Reading a minibinder interface on a Clostridium cupin

The starting design is a helical minibinder of 73 residues, modelled with its second and third helices lying against strands and loops of a quercetin dioxygenase-like cupin family protein from Clostridium. Every structure and every verdict on binding here comes from computation, with no experimental measurement behind it.

The target sequence, which may be one domain of the protein, is: MFCFNKDVEFEILDENTKRKVLVHDEKMMAVEVHFKKVTNNVETHSHIHDQLSYVLKGSFKFIVGDKSEIVREGDTIFMPSNIPHGCIVLEDNSIVYDVFTPERKDFLKNN

The starting binder is: SSMATLLRIYAQMQKVFSAIMNHPNSTKRARENSEDIMRVAKERLDRGTAKESTLRSQLEVLKEILEELKAMQ

The predicted pose of the binder on its target:
Amino acid sequence: MFCFNKDVEFEILDENTKRKVLVHDEKMMAVEVHFKKVTNNVETHSHIHDQLSYVLKGSFKFIVGDKSEIVREGDTIFMPSNIPHGCIVLEDNSIVYDVFTPERKDFLKNN
Amino acid sequence: SSMATLLRIYAQMQKVFSAIMNHPNSTKRARENSEDIMRVAKERLDRGTAKESTLRSQLEVLKEILEELKAMQ
Repeated sequence: MFCFNKDVEFEILDENTKRKVLVHDEKMMAVEVHFKKVTNNVETHSHIHDQLSYVLKGSFKFIVGDKSEIVREGDTIFMPSNIPHGCIVLEDNSIVYDVFTPERKDFLKNN
Repeated sequence: SSMATLLRIYAQMQKVFSAIMNHPNSTKRARENSEDIMRVAKERLDRGTAKESTLRSQLEVLKEILEELKAMQ
């Protein structure tokens, strides 16, 4: 229905990365990922979910399969199901907004 | 930050970038990552939107890349 960003707390993923799980249901999930510092490496991953990303702030090198491009505020990236992908952070305080379909149930677990 | 300060940091970045590109241990990954950093920094400077903290972080990453190349045997 509605999710007010200011009411959502960050989950700390590592020294450089924190995440907000925003609005979601079984069909899709919105997530906001914040990166603190420029990076010089990338780890790729894959998942069954289709993923749409929108760059809210800063710049990245996105790698999707065997393709890569620099993307900036306003640019979008589509990562089909099971295609390896990742990013290199090119500016401090870069932010990406991710939409997954179906929802990432693994982001909802308590530890 | 003054433009003079930003340009001084960028000049340091150019020096480290040149060392990376000319290093005998240079790799395709190191060159491409360094080029991407330099391109983003240049674009922000040209548009007047560069931030000192980002340029310093970009410089530090370029230095890390160079140190990794120096440490290779």

On the binder's second helix, Arg29 and Asn33 hydrogen-bond to the backbone of target Asn40. Binder Asp36 forms a salt bridge with target Lys61 and rests on Ile70 and Leu90, while binder Val40 sits against target Ser59, Leu90 and Glu91. Further along, binder Glu43 pairs with target Arg72, and binder Arg44 with target Glu73 and Glu91.

The third helix faces the target's loops. Binder Thr54 leans on target Glu91, and binder Ser57 hydrogen-bonds to target Lys37 and Asp92 while touching Val38. Binder Gln58 hydrogen-bonds to the backbone of target Leu90. Binder Val61 covers target Val38 and Asn40, and binder Ile65 also meets that asparagine.

Every mutation is in the binder. Each mutant is made from, and compared with, the best design so far, called the reference, which at first is the starting design.

The mutant Gln58Leu is expected to be a much weaker binder. The glutamine amide on the third helix hydrogen-bonds to the backbone of target Leu90, which a leucine side chain cannot do, and the mutant has no reliable modelled placement on the target. A likely lesson is that a hydrophobic target residue can still call for a polar partner when it offers its backbone.

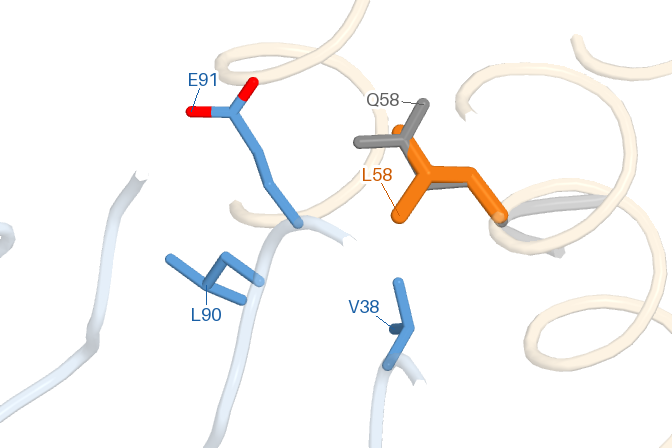
Gln58Leu is laid onto the reference pose near target Val38, Leu90 and Glu91, with the old side chain gray, the new one orange and the target's residues blue. In every panel, a dashed line is a polar contact in that particular model; a bond that most other predictions lack is treated as absent in the text.

With Asp36Ser, predicted binding is about unchanged, and the reference stays. Serine gives up the salt bridge to target Lys61 but still lies against Ile70 and Leu90. Elsewhere, binder Val61 reaches target Thr39 and binder Glu68 gains a hydrogen bond to target Asn40, while binder Asn33 loses its bond to that residue's backbone. The salt bridge thus appears dispensable, at least with a small replacement and these adjustments.

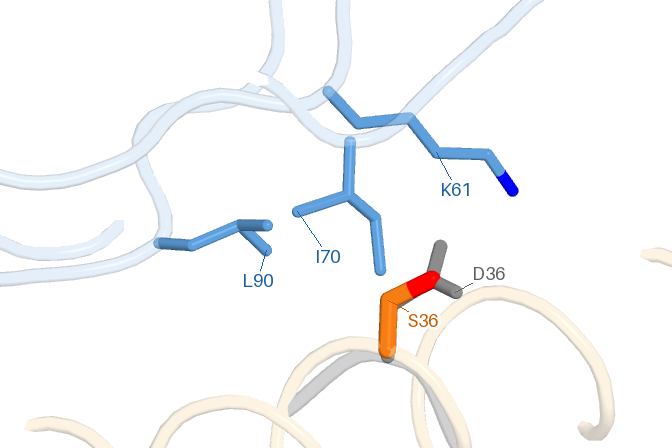
Asp36Ser is shown with target Lys61, Ile70 and Leu90.

Arg44Gln together with Glu68Ser gives what is expected to be a far weaker binder. At the end of the second helix, glutamine trades the salt bridges with target Glu73 and Glu91 for a hydrogen bond to Glu91, against which it still packs. On the third helix, Glu68 only grazes target Asn40, and serine makes no lasting contact. Binder Val40 loses touch with target Glu91, and binder Lys51 comes near the similarly charged target Lys57. New contacts from binder Val61 to target Thr39 and from binder Glu64 to target Asn40 evidently do not compensate. Neither mutation can be assigned the loss alone.

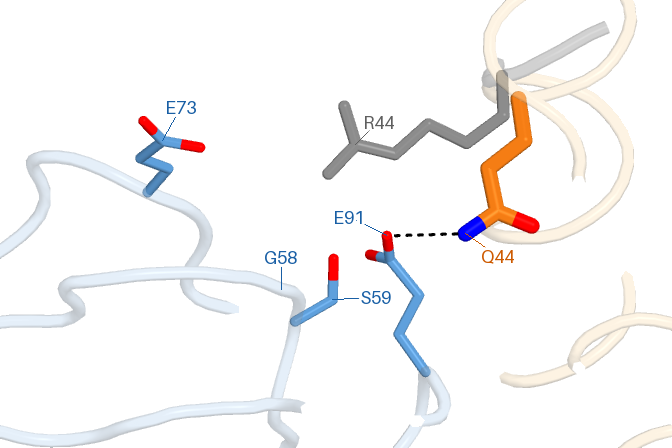
Arg44Gln is shown with target Gly58, Ser59, Glu73 and Glu91.

A much weaker binder is also predicted from Ile37Glu with Ser57Lys, for which no dependable complex emerges. In the reference, Ile37 on the second helix just brushes target Leu90, and Ser57 bonds to target Lys37 and Asp92. Glutamate brings charge to a hydrophobic position, while lysine puts a long, positive side chain where a small hydroxyl fits beside a target lysine. Either could be responsible.

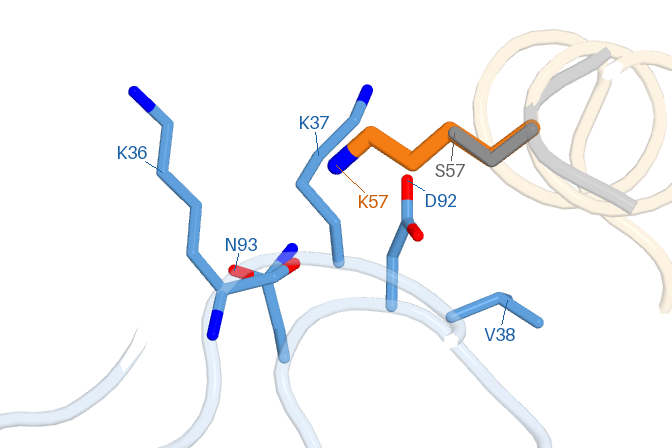
Ser57Lys is overlaid on the reference pose beside target Lys36, Lys37, Val38, Asp92 and Asn93.

The pair Arg29Ile and Thr54Ser is expected to bind about as well as the reference and is not carried forward. Isoleucine drops the arginine's hydrogen bond to the backbone of target Asn40 and finds no steady replacement. Serine stops packing against target Glu91 and instead hydrogen-bonds to the backbone of Asp92. Either both changes are mild, or a gain at one offsets a loss at the other.

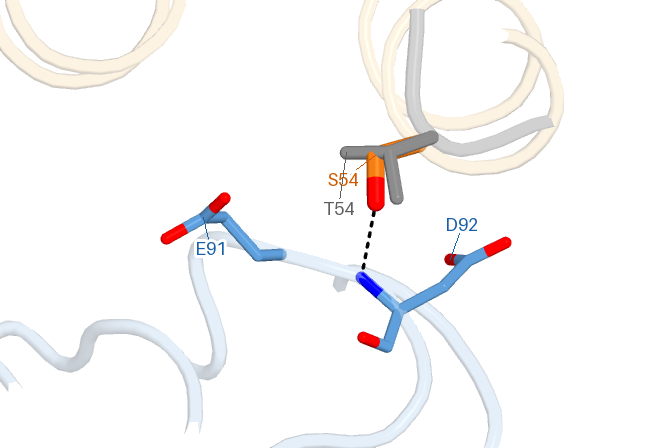
Thr54Ser is shown with target Glu91 and Asp92.

Ser57Leu, on its own, is expected to be a far weaker binder. Leucine has no hydroxyl to offer target Lys37 and Asp92, it needs more room beside Val38, and the mutant fails to settle into a credible pose. Taken with the lysine mutant, this suggests that position 57 needs a small hydrogen-bonding side chain, though size and polarity have not been separated.

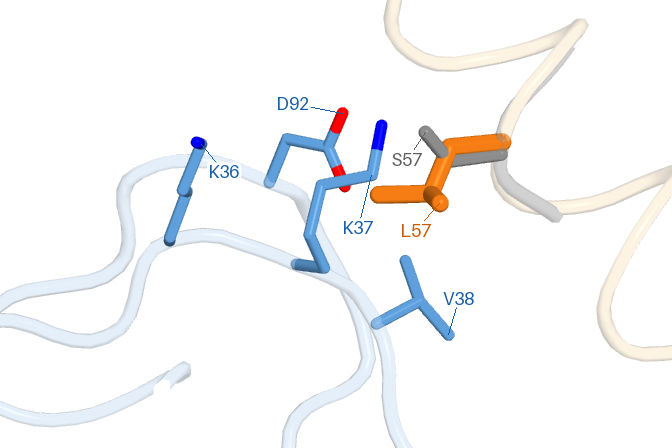
Ser57Leu is placed on the reference pose among target Lys36, Lys37, Val38 and Asp92.

For Asp36Tyr, the prediction is much weaker binding. The ring lies against target Lys61, Ile70 and Leu90, the salt bridge is gone, and binder Thr54 picks up a hydrogen bond to the backbone of target Asp92. Since serine loses the same salt bridge without apparent cost, bulk is the more plausible problem. A side chain can touch the same neighbours and still fit them badly.

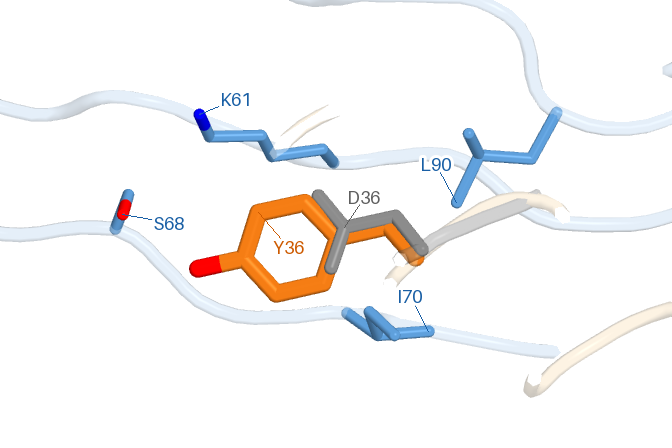
Asp36Tyr is shown with target Lys61, Ser68, Ile70 and Leu90.

Thr54Met is expected to weaken binding greatly. Methionine rests on target Glu91 as threonine does, but binder Ser57, one helical turn away, loses its hydrogen bond to target Lys37. Binder Asn33 gains some packing against target Asn40. The longer side chain may disturb how the third helix seats on the loops, which would agree with the tolerance of serine here in a double mutant.

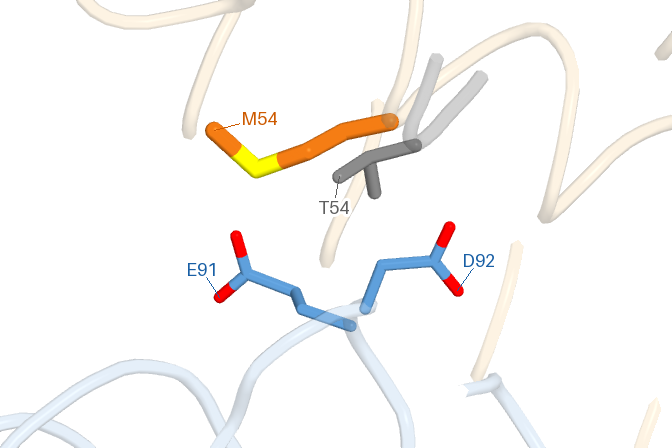
Thr54Met is shown with target Glu91 and Asp92.

Combining Asp36Arg with Ile37Val yields a much weaker predicted binder, with no trustworthy pose. Arginine replaces the negative partner of target Lys61 with a long, positive side chain, and valine shortens a residue that only skims target Leu90. Crowding and repulsion at position 36 are reasonable suspects, although the valine's share is unknown.

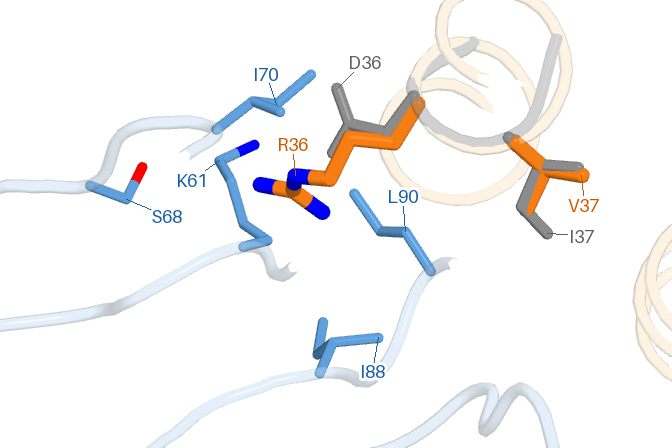
Asp36Arg and Ile37Val are laid onto the reference pose near target Lys61, Ser68, Ile70, Ile88 and Leu90.

Asp36Trp with Ile37Tyr is likewise expected to be a far weaker binder. Large rings replace both the aspartate that pairs with target Lys61 and the isoleucine at the edge of Leu90, and the modelled placement becomes uncertain. The result fits limited room over target Ile70 and Leu90, without showing which ring matters more.

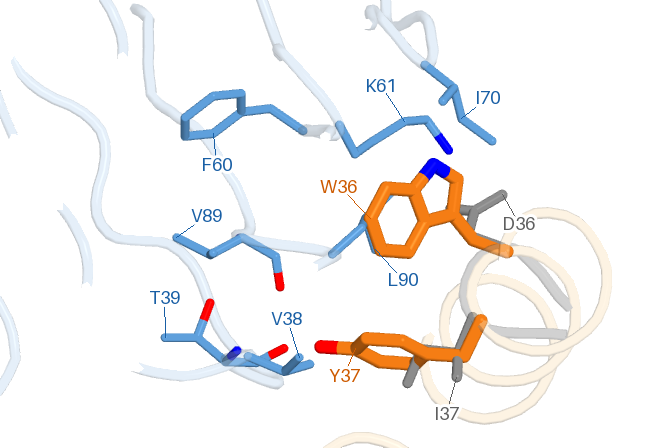
Asp36Trp and Ile37Tyr are overlaid on the reference pose with target Val38, Thr39, Phe60, Lys61, Ile70, Val89 and Leu90.

Val61Ile with Glu64Tyr leaves expected binding roughly level, so the reference is retained. Isoleucine keeps the valine's contacts with target Val38 and Asn40 and extends to Thr39. Tyrosine lies against target Asn40, which the glutamate hardly reaches, and binder Thr54 gains a bond to the backbone of target Asp92. This part of the third helix seems to accept larger side chains, but the added contact brings no clear benefit.

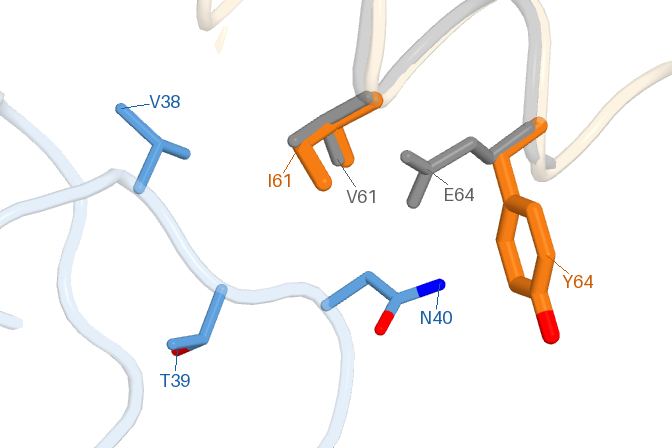
Val61Ile and Glu64Tyr are shown with target Val38, Thr39 and Asn40.

Asp36Glu is expected to be a much weaker binder. Glutamate keeps the salt bridge to target Lys61 and packs against Lys61 and Ile70, but it no longer touches Leu90. Binder Arg39 also comes to rest on target Ile70. With charge conserved, the extra methylene is the likely culprit. Serine is tolerated at position 36 while every larger replacement fares poorly, so compactness appears to matter more than charge.

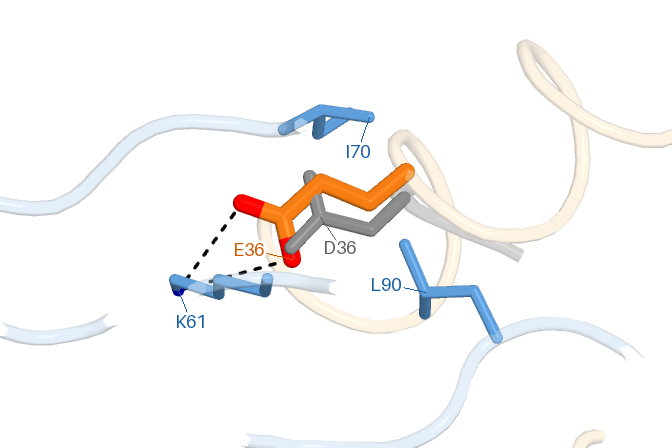
Asp36Glu is shown with target Lys61, Ile70 and Leu90.

Arg44His makes little difference to predicted binding and is not kept. Histidine loses the salt bridges to target Glu73 and Glu91 but hydrogen-bonds to Glu91 and packs against it. Binder Lys51 approaches target Lys57, and binder Val61 reaches target Thr39. All of this also happens in the Arg44Gln and Glu68Ser mutant, so the lost salt bridges are unlikely to explain that mutant's large drop by themselves. One difference is that binder Val40 here stays in contact with target Glu91.

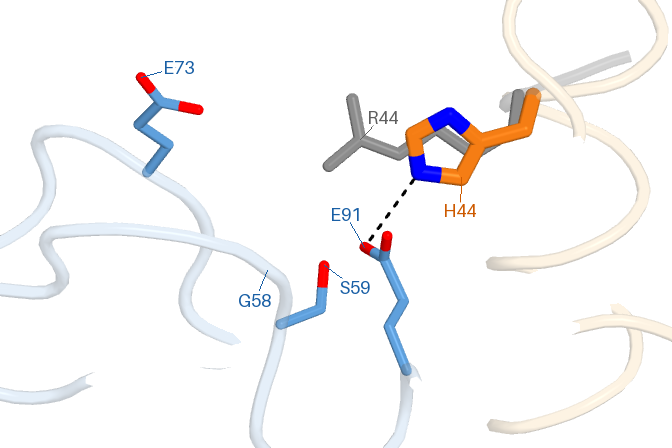
Arg44His is shown with target Gly58, Ser59, Glu73 and Glu91.

From Val40Ala, a far weaker binder is expected. Valine sits midway along the second helix's contact surface, against target Ser59, Leu90 and Glu91, and with alanine no convincing complex is found. Removing the branched methyl groups probably leaves a gap where close packing holds the helix in place.

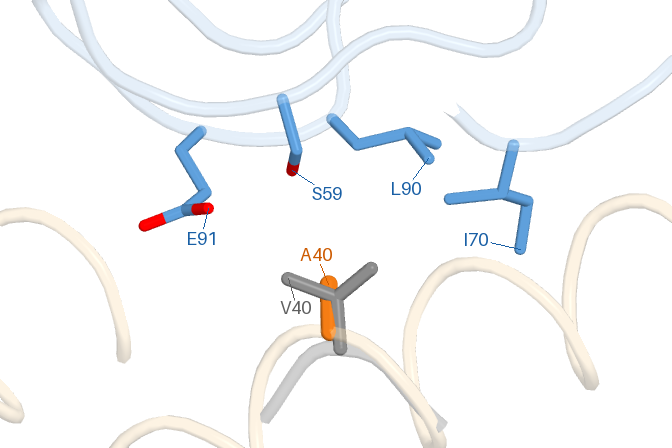
Val40Ala is placed on the reference pose with target Ser59, Ile70, Leu90 and Glu91.

Arg39Glu is expected to be a stronger binder and becomes the reference. The arginine on the second helix makes only glancing contact with target Ile70. Glutamate packs against that residue and forms a salt bridge with target Arg72. Reversing the charge plausibly helps because this part of the target, with Lys61 and Arg72, is positive.

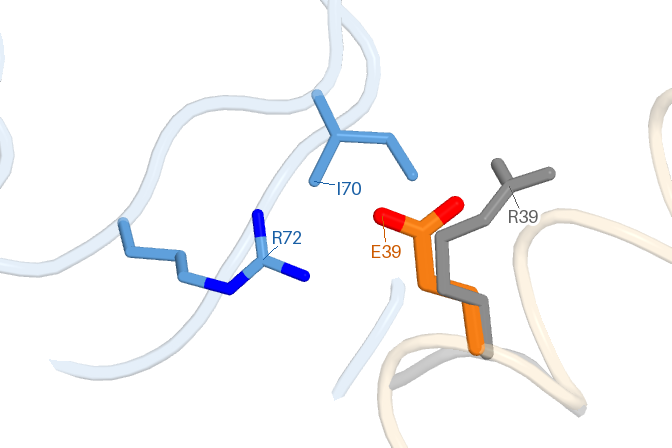
Arg39Glu is shown with target Ile70 and Arg72.

Adding Ser34Ala and Glu43Tyr to this reference gives a stronger predicted binder, and both mutations are carried forward. Position 34 has no persistent target contact as either serine or alanine. At position 43, glutamate both packs against target Arg72 and forms a salt bridge with it, whereas tyrosine keeps only the packing. An aromatic ring can interact favorably with an arginine's flat, positive end, and alanine generally stabilizes a helix better than serine. Either effect could contribute, since the mutations are only tested together.

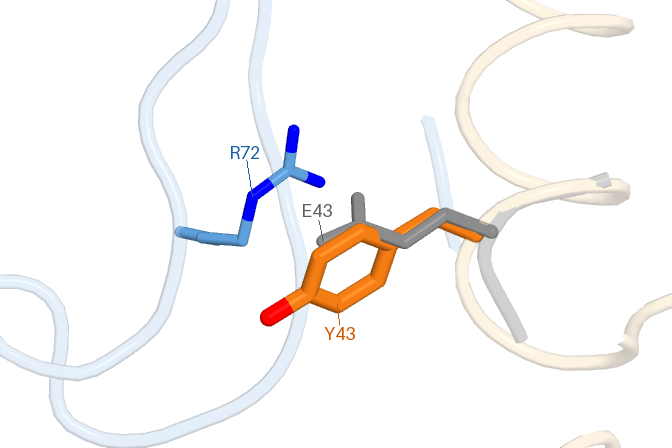
Glu43Tyr is shown with target Arg72.

The best design overall carries Ser34Ala, Arg39Glu and Glu43Tyr, and is expected to be a stronger binder than the starting design. Its sequence is: SSMATLLRIYAQMQKVFSAIMNHPNSTKRARENAEDIMEVAKYRLDRGTAKESTLRSQLEVLKEILEELKAMQ

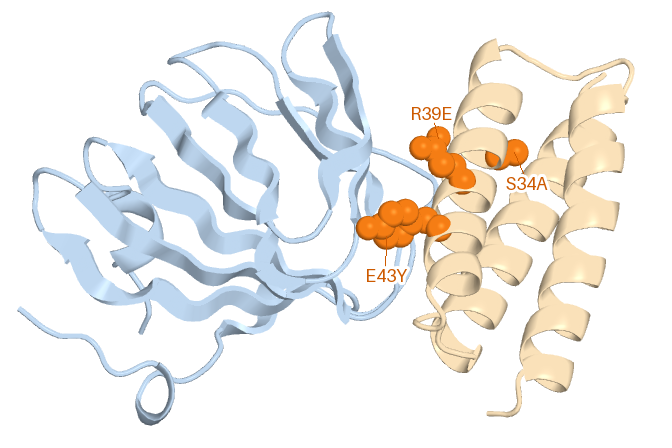
The whole final complex is shown with the target pale blue, the binder pale orange and the side chains that differ from the start as orange spheres.

This interface is modelled with confidence and retains most of the original contacts. Binder Tyr43 lies against target Arg72, while binder Glu39 rests on target Ile70 and no longer shows its salt bridge to Arg72. Binder Val40 now also reaches target Ile70, and binder Glu68 hydrogen-bonds to target Asn40.

For this target, the predictions favor a close fit over Ile70, Leu90 and Glu91, with a branched hydrophobic valine at binder position 40 and a compact aspartate or serine at 36. On the third helix, they favor serine at 57 for target Lys37 and Asp92, glutamine at 58 for the Leu90 backbone, and a short hydroxyl-bearing residue at 54. Binder position 44 can meet target Glu91 with arginine or histidine. Near target Arg72, the preferred design has glutamate at 39 and tyrosine at 43, the latter accompanied by alanine at 34. The predictions argue against enlarging binder positions 36, 54 or 57, shrinking 40, replacing the polar groups at 57 and 58 with leucine, or keeping a positive charge at 39.